Substitutions in a nanobody designed against a YgiT-type zinc finger protein

The target is a YgiT-type zinc finger protein from a Planctomycetota bacterium.

Target sequence: MGLILNAVCSACDYREEGLRLGTTHEAIALHDVEVTELYPAPCCGRVQSVAILLGMPLPSPPCAGCGQPLTLDTSQRYAIARLSGEVLSGHPCPACGERTLEFEEVERFT

Starting nanobody, numbered sequentially along the chain: EVQLVESGGGVVQPGGSLRLSCVASRIISRLKYMAWYRQTPGNQRDWLATIFSDGKTYYADSVKGRFTVSRDNAKNTVYLQMNSLRPEDTALYYCRDQWYNYWGQGTLVTVSS

The two are predicted to dock like this:
Amino acid sequence: MGLILNAVCSACDYREEGLRLGTTHEAIALHDVEVTELYPAPCCGRVQSVAILLGMPLPSPPCAGCGQPLTLDTSQRYAIARLSGEVLSGHPCPACGERTLEFEEVERFT
Amino acid sequence: EVQLVESGGGVVQPGGSLRLSCVASRIISRLKYMAWYRQTPGNQRDWLATIFSDGKTYYADSVKGRFTVSRDNAKNTVYLQMNSLRPEDTALYYCRDQWYNYWGQGTLVTVSS
Repeated sequence: MGLILNAVCSACDYREEGLRLGTTHEAIALHDVEVTELYPAPCCGRVQSVAILLGMPLPSPPCAGCGQPLTLDTSQRYAIARLSGEVLSGHPCPACGERTLEFEEVERFT
Repeated sequence: EVQLVESGGGVVQPGGSLRLSCVASRIISRLKYMAWYRQTPGNQRDWLATIFSDGKTYYADSVKGRFTVSRDNAKNTVYLQMNSLRPEDTALYYCRDQWYNYWGQGTLVTVSS
């Protein structure tokens, strides 16, 4: 189960559409459980959907904008609510730096 | 545990070509991002190119048009075709699995007259 989100900054013109977040597929054996999380891509000033493996060191995926490898830091992950205790607004905007980025749900997928 | 073994490095004259190979210990179709880097002494490794499991490619501006990354899933191998080589391309070339973050040991390319 997963979400498709848009990110919109209320302080600047930054907008990103079609961000994927979540989800668990059926249990893949052992440590290779893939999930999609949201991280900043500083080289292009954007939010990016990144596939990771739970329980494994973070990958170094290419930036979708320029292809440069990202250095992921869990402290910079956008913590979007998945089940309860949701926080959809007040996130740092990757373009302007203000804490005015809001995520909005567009679609659910399986 | 992914082991990556590069080969194909050597000495070549300016303007020449080389093809590097990177053989992986895992089936590379399960490795989302494979990349080539290079390093000169005293410097950090520079990213050159990335190829996705579906064949999509990205290149650093410094090598666009001269270098081509490709993959052969049947041989479990990623290639870097290097054309129009220049003395500035002299470096140790590394293959990297960006998904699990494993590096090969490198293969030396020397471009010299």

All structures and effects on binding described here are computational predictions of the interface, not measurements.

Trial 1 makes two substitutions in the nanobody, Y58W in CDR2 and Q98Y in CDR3, and computed binding goes down sharply. In the starting design, Y58 rests against target G67, while Q98 hydrogen bonds to the backbone of target S60. Both replacements are bulkier, and the variant has no reliable predicted placement on the target. This trial alone cannot separate their effects.

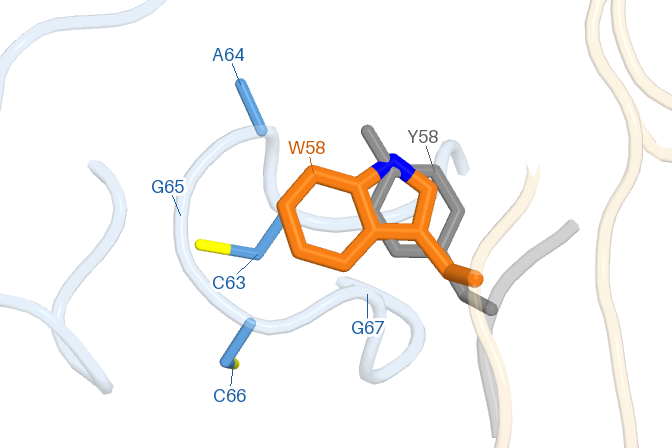
Y58W beside target residues C63 through G67, with the old side chain in gray, the new one in orange and the target's residues in blue. The close-ups each come from a single predicted structure, whose polar contacts are dashed; the description keeps to bonds found in a majority of the models.

Trial 2 tests Q98Y alone, and the design ranks far lower than the starting sequence. Again no dependable complex emerges, so this substitution is enough to reproduce the previous loss. A rigid aromatic ring may not fit where glutamine approaches target S60.

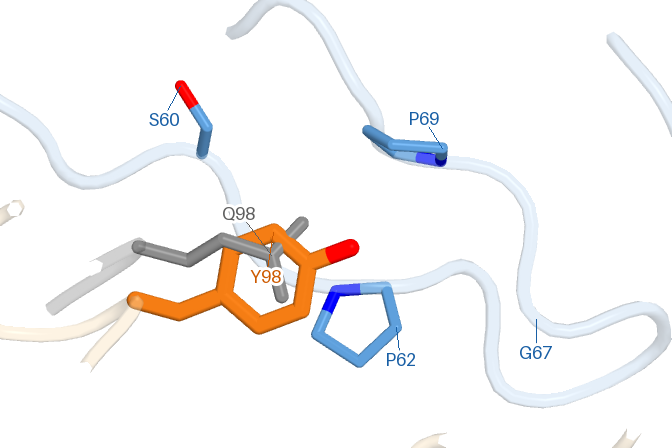
Q98Y with target S60, P62, G67 and P69.

In trial 3, Y33D in CDR1 reduces predicted binding. The tyrosine lies against target P61 and P62, whereas aspartate reaches only P62. Nanobody W47 and T50 gain hydrogen bonds to the backbone of target G67, but Q98 loses its bonds to S60 and W99 loses contact with target I52. Proline rings pair well with aromatic faces, and a short, charged side chain is probably a poor replacement.

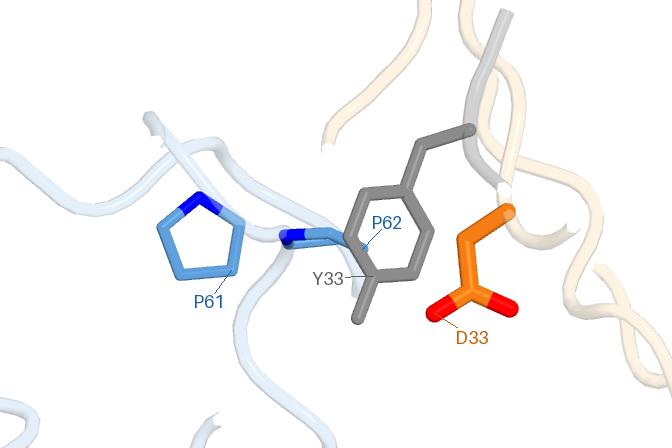
Y33D with target P61 and P62.

Trial 4 introduces Q98L, which comes out ahead in the prediction. Leucine keeps the main-chain hydrogen bond to target S60 and trades glutamine's side-chain bond for close contact with S60, P62 and P69. Elsewhere, nanobody T50 meets target P62 and bonds to the backbone of G67, and nanobody Y58 bonds to the backbone of A64. A medium-sized nonpolar side chain appears to suit these prolines and may help the neighboring residues settle. The Q98L variant becomes the parent sequence for the next trial.

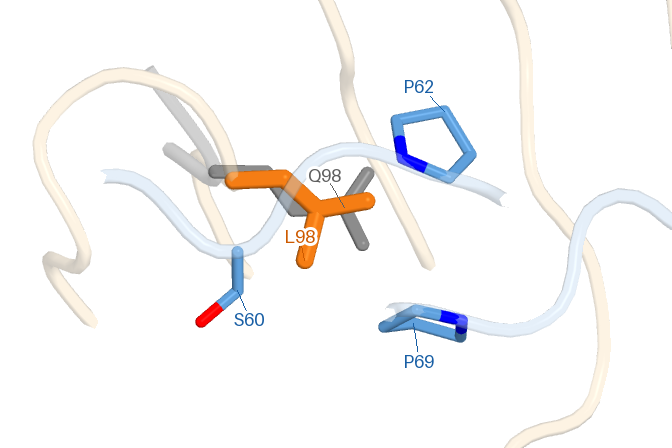
Q98L with target S60, P62 and P69.

Trial 5 combines K32R in CDR1 with F52L in CDR2, and computed binding goes up. Arginine retains lysine's salt bridge to target E34, and leucine touches target P62 as phenylalanine did. Because the partners stay the same, the contacts do not explain the gain, and neither substitution can be credited alone. Both join Q98L in the parent sequence.

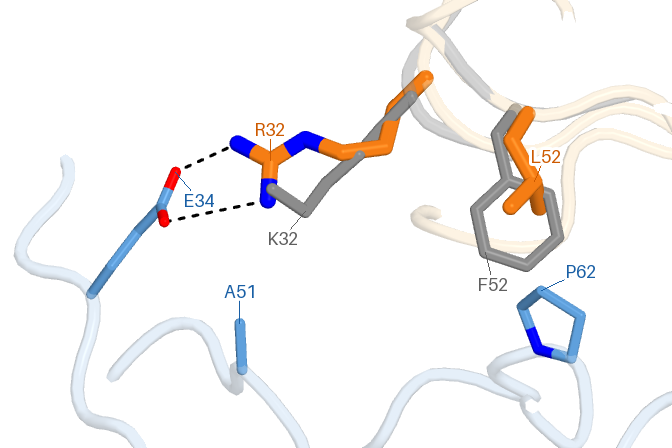
K32R and F52L with target E34, A51 and P62.

With W99F in CDR3, trial 6 leaves predicted binding essentially unchanged. Tryptophan spans target E34, A51, I52, L53 and P59. The smaller phenylalanine covers only A51 and L53, while nanobody L98 picks up contact with P62. An aromatic ring over this smaller nonpolar patch may be sufficient, but it brings no advantage, and the parent sequence keeps W99.

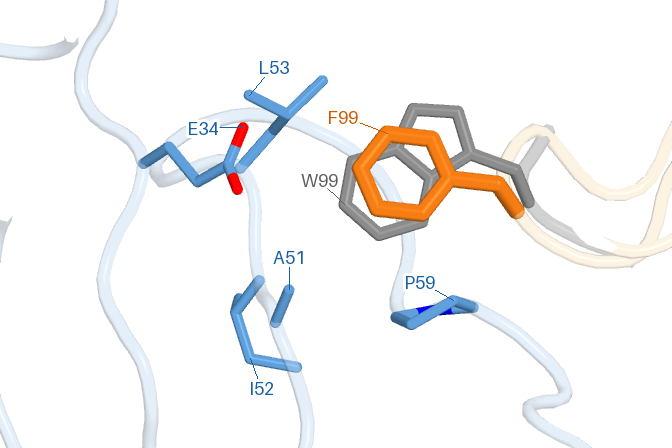
W99F with target E34, A51, I52, L53 and P59.

Trial 7 pairs Y58S with L98Y and falls far behind the parent sequence in the prediction. In the parent, nanobody Y58 bonds to the backbone of target A64 and lies along C66 and G67, while L98 sits against S60 and P69. The variant cannot be positioned with confidence. Tyrosine at 98 is the likely cause, given trial 2, although losing the ring at 58 could contribute.

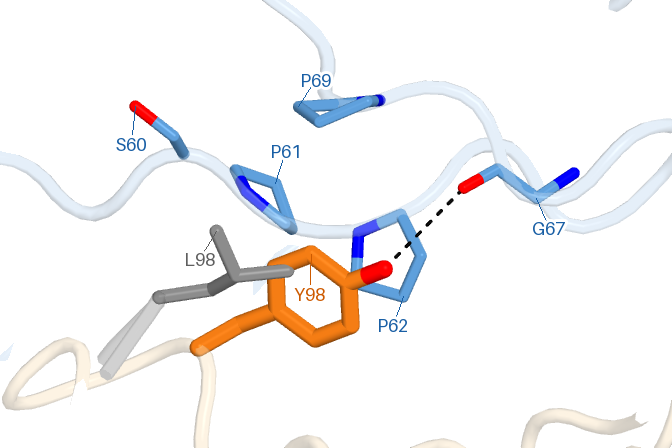
L98Y with target S60, P61, P62, G67 and P69.

Trial 8 places S53D in CDR2, and the design ranks level with the parent sequence. Neither serine nor aspartate keeps a consistent contact with the target, which probably explains why the added charge is tolerated. The substitution is not retained.

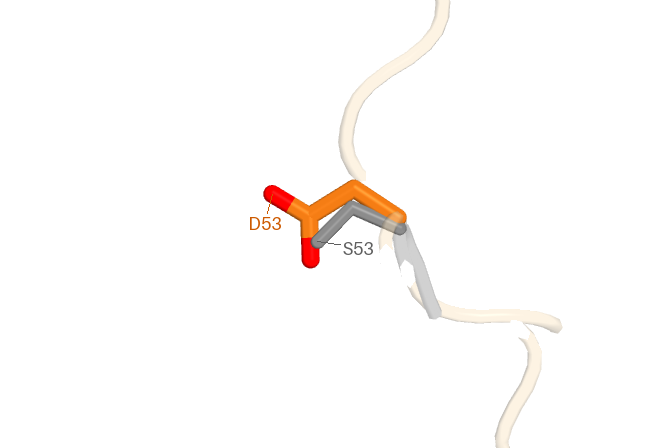
S53D, with no target residue near enough to be drawn.

In trial 9, R32M makes no appreciable difference to computed binding. Uncharged methionine gives up the salt bridge to target E34 and finds no lasting partner. Nanobody W99 also loses contact with E34, while Y100 gains contact with target M56. The salt bridge thus seems dispensable, perhaps because an exposed ion pair gains little over solvation by water. R32 stays in the parent sequence.

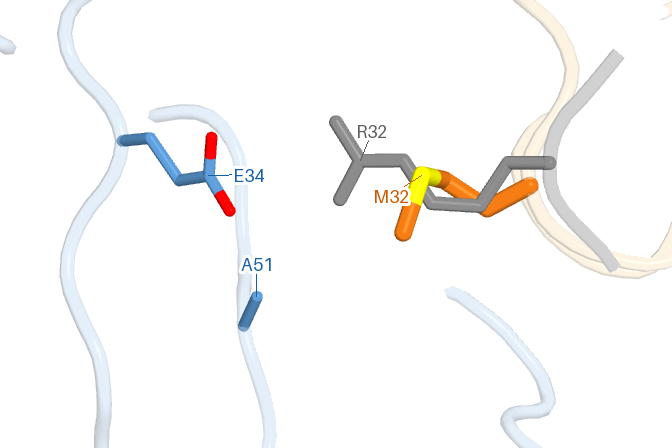
R32M with target E34 and A51.

Trial 10 combines R30S in CDR1 with W99F, and predicted binding holds steady. Nanobody position 30 has no stable contact with the target as either arginine or serine. F99 again touches only target A51 and L53, and L98 again reaches P62. The result mirrors W99F alone, and neither substitution is carried forward.

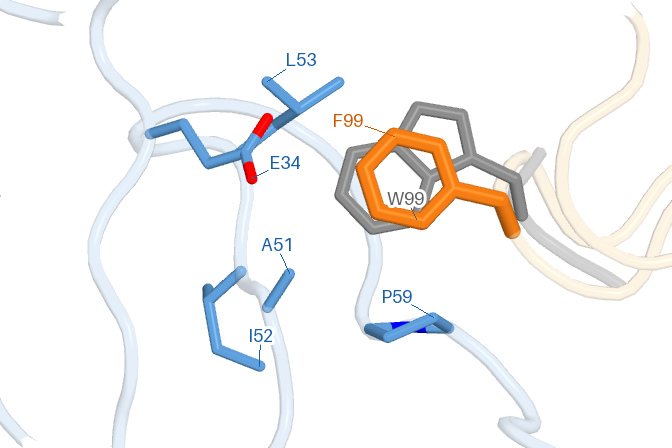
W99F in the double variant, with target E34, A51, I52, L53 and P59.

Trial 11 substitutes L98F, and predicted binding is greatly reduced. Leucine's fit against target S60 and P69 gives way to a complex with no trustworthy arrangement. Phenylalanine lacks tyrosine's hydroxyl yet fares similarly, which suggests that the bulk of the ring is the obstacle.

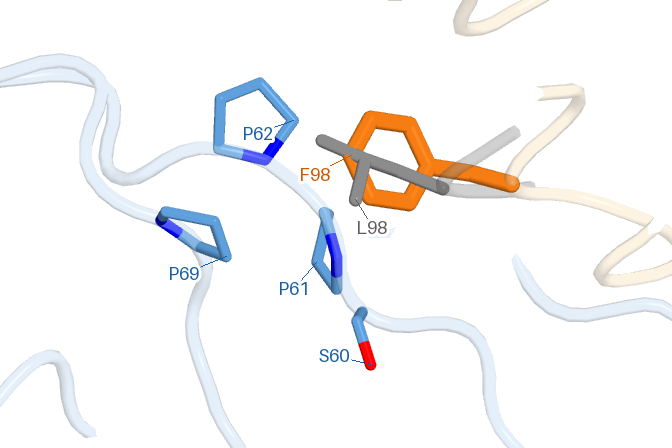
L98F with target S60, P61, P62 and P69.

Trial 12 makes the substitution L98I, which ranks far lower than the parent sequence. Isoleucine preserves the main-chain bond to target S60 and the contacts with S60 and P69, although nanobody Y58 loses its bond to the backbone of A64. These contacts hardly account for so large a drop. Isoleucine branches closer to the backbone than leucine or glutamine, so the site may be sensitive to shape as well as size.

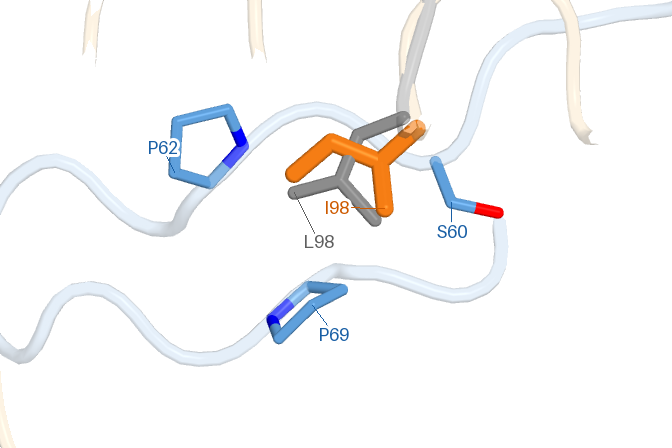
L98I with target S60, P62 and P69.

When trial 13 joins S53D and W99F, the design comes out neither ahead nor behind in the prediction. Nanobody residue 53 still does not engage the target, F99 shrinks tryptophan's footprint to target A51 and L53, and L98 gains P62. These individually neutral substitutions remain neutral together, and the parent sequence stands.

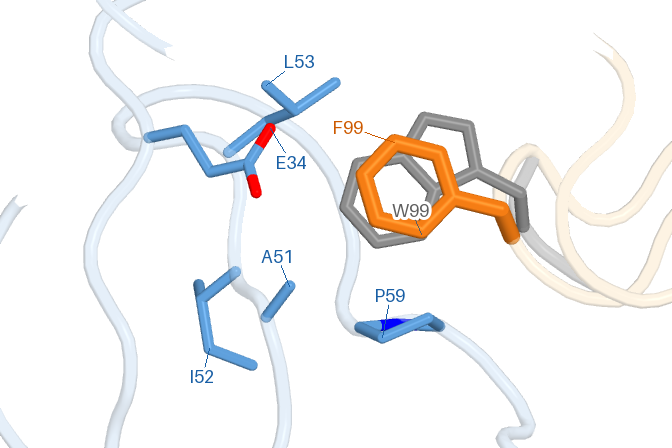
W99F in the variant that also carries S53D, with target E34, A51, I52, L53 and P59.

Trial 14 introduces Y100D in CDR3, with little effect on computed binding. In the parent sequence, Y100 only grazes target D32 and L53. Aspartate makes no persistent contact, and neighboring W99 loses its contact with target E34. The tyrosine ring seems to contribute little directly, but its replacement offers no gain and is not kept.

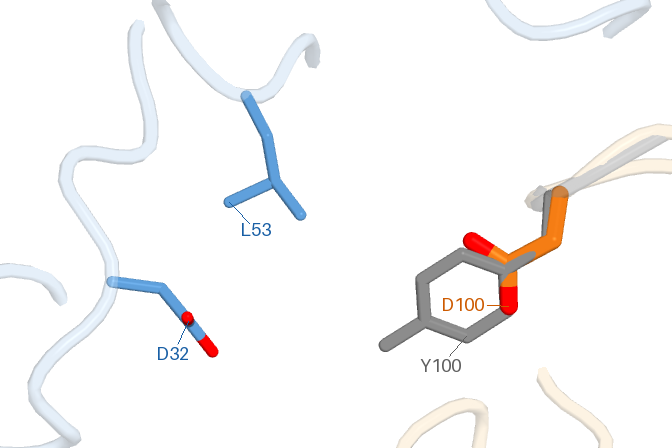
Y100D with target D32 and L53.

In trial 15, Y100L sends computed binding down. Leucine, like aspartate, gives up tyrosine's marginal contact with target D32 and L53, so lost contacts do not explain the difference between them. This peripheral position may prefer a side chain with a polar group, which both tyrosine and aspartate have.

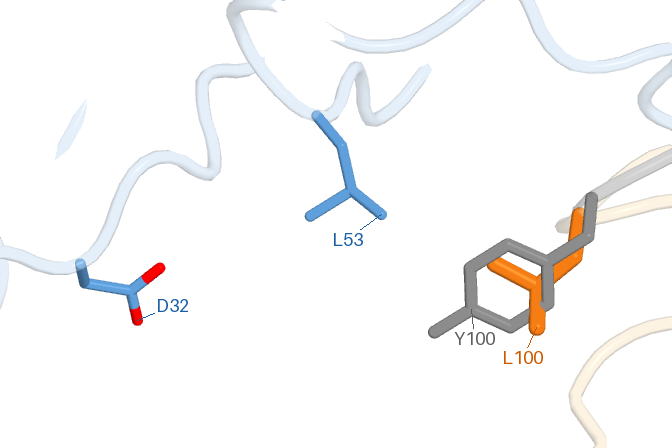
Y100L with target D32 and L53.

Trial 16 brings together R30S and S53D, and predicted binding is effectively unchanged. Neither nanobody position holds a contact with the target before or after. Even this shift toward negative charge seems to matter little at these sites, and neither substitution is adopted.

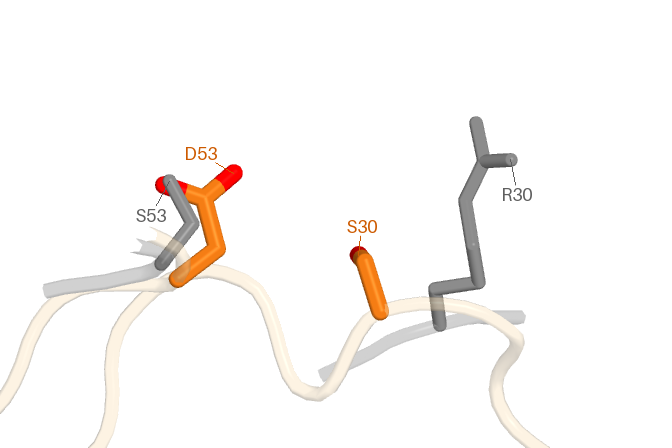
R30S and S53D, with no target residue close enough to be shown.

The best design overall is the parent sequence from trial 5, carrying K32R, F52L and Q98L. It ranks far higher than the starting nanobody, and its interface is predicted with moderate confidence.

Final sequence: EVQLVESGGGVVQPGGSLRLSCVASRIISRLRYMAWYRQTPGNQRDWLATILSDGKTYYADSVKGRFTVSRDNAKNTVYLQMNSLRPEDTALYYCRDLWYNYWGQGTLVTVSS

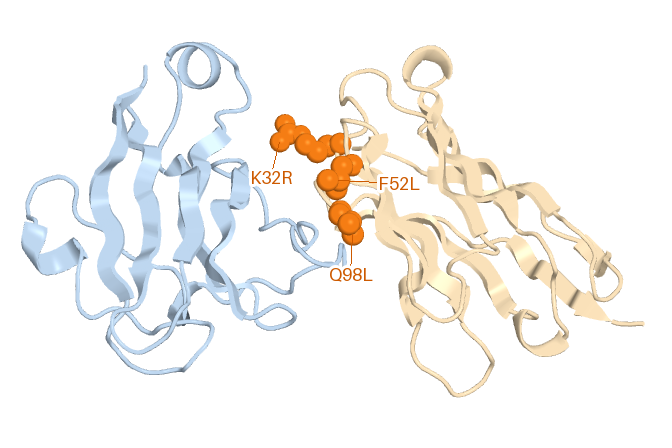
The whole final complex, with the target in pale blue, the nanobody in pale orange and the side chains that differ from the start as orange spheres.

The predictions favor a binder that closely follows the target's proline-rich loop from L58 to P69. Nanobody position 98 is the most demanding of those tested: leucine fits best, bonding through its main chain to target S60 and touching P69. An aromatic residue at nanobody position 33 appears to suit target P61 and P62, with nanobody T50 and L52 also meeting P62. Framework W47 covers target G67 through P69, and nanobody Y58 lies along C66 and G67 while bonding to A64. Nanobody R96 and N101 add hydrogen bonds to S60, and N101 also bonds to the backbone of target L58. These supporting residues were not varied in isolation, so their individual importance is uncertain.

Beside the loop, target A51 and L53 accept either tryptophan or phenylalanine at nanobody position 99. The salt bridge from nanobody position 32 to target E34 appears optional, and nanobody positions 30 and 53 tolerate the changes tried. The predictions argue against aspartate at nanobody position 33, leucine at 100 and, most strongly, tyrosine, phenylalanine or isoleucine at 98.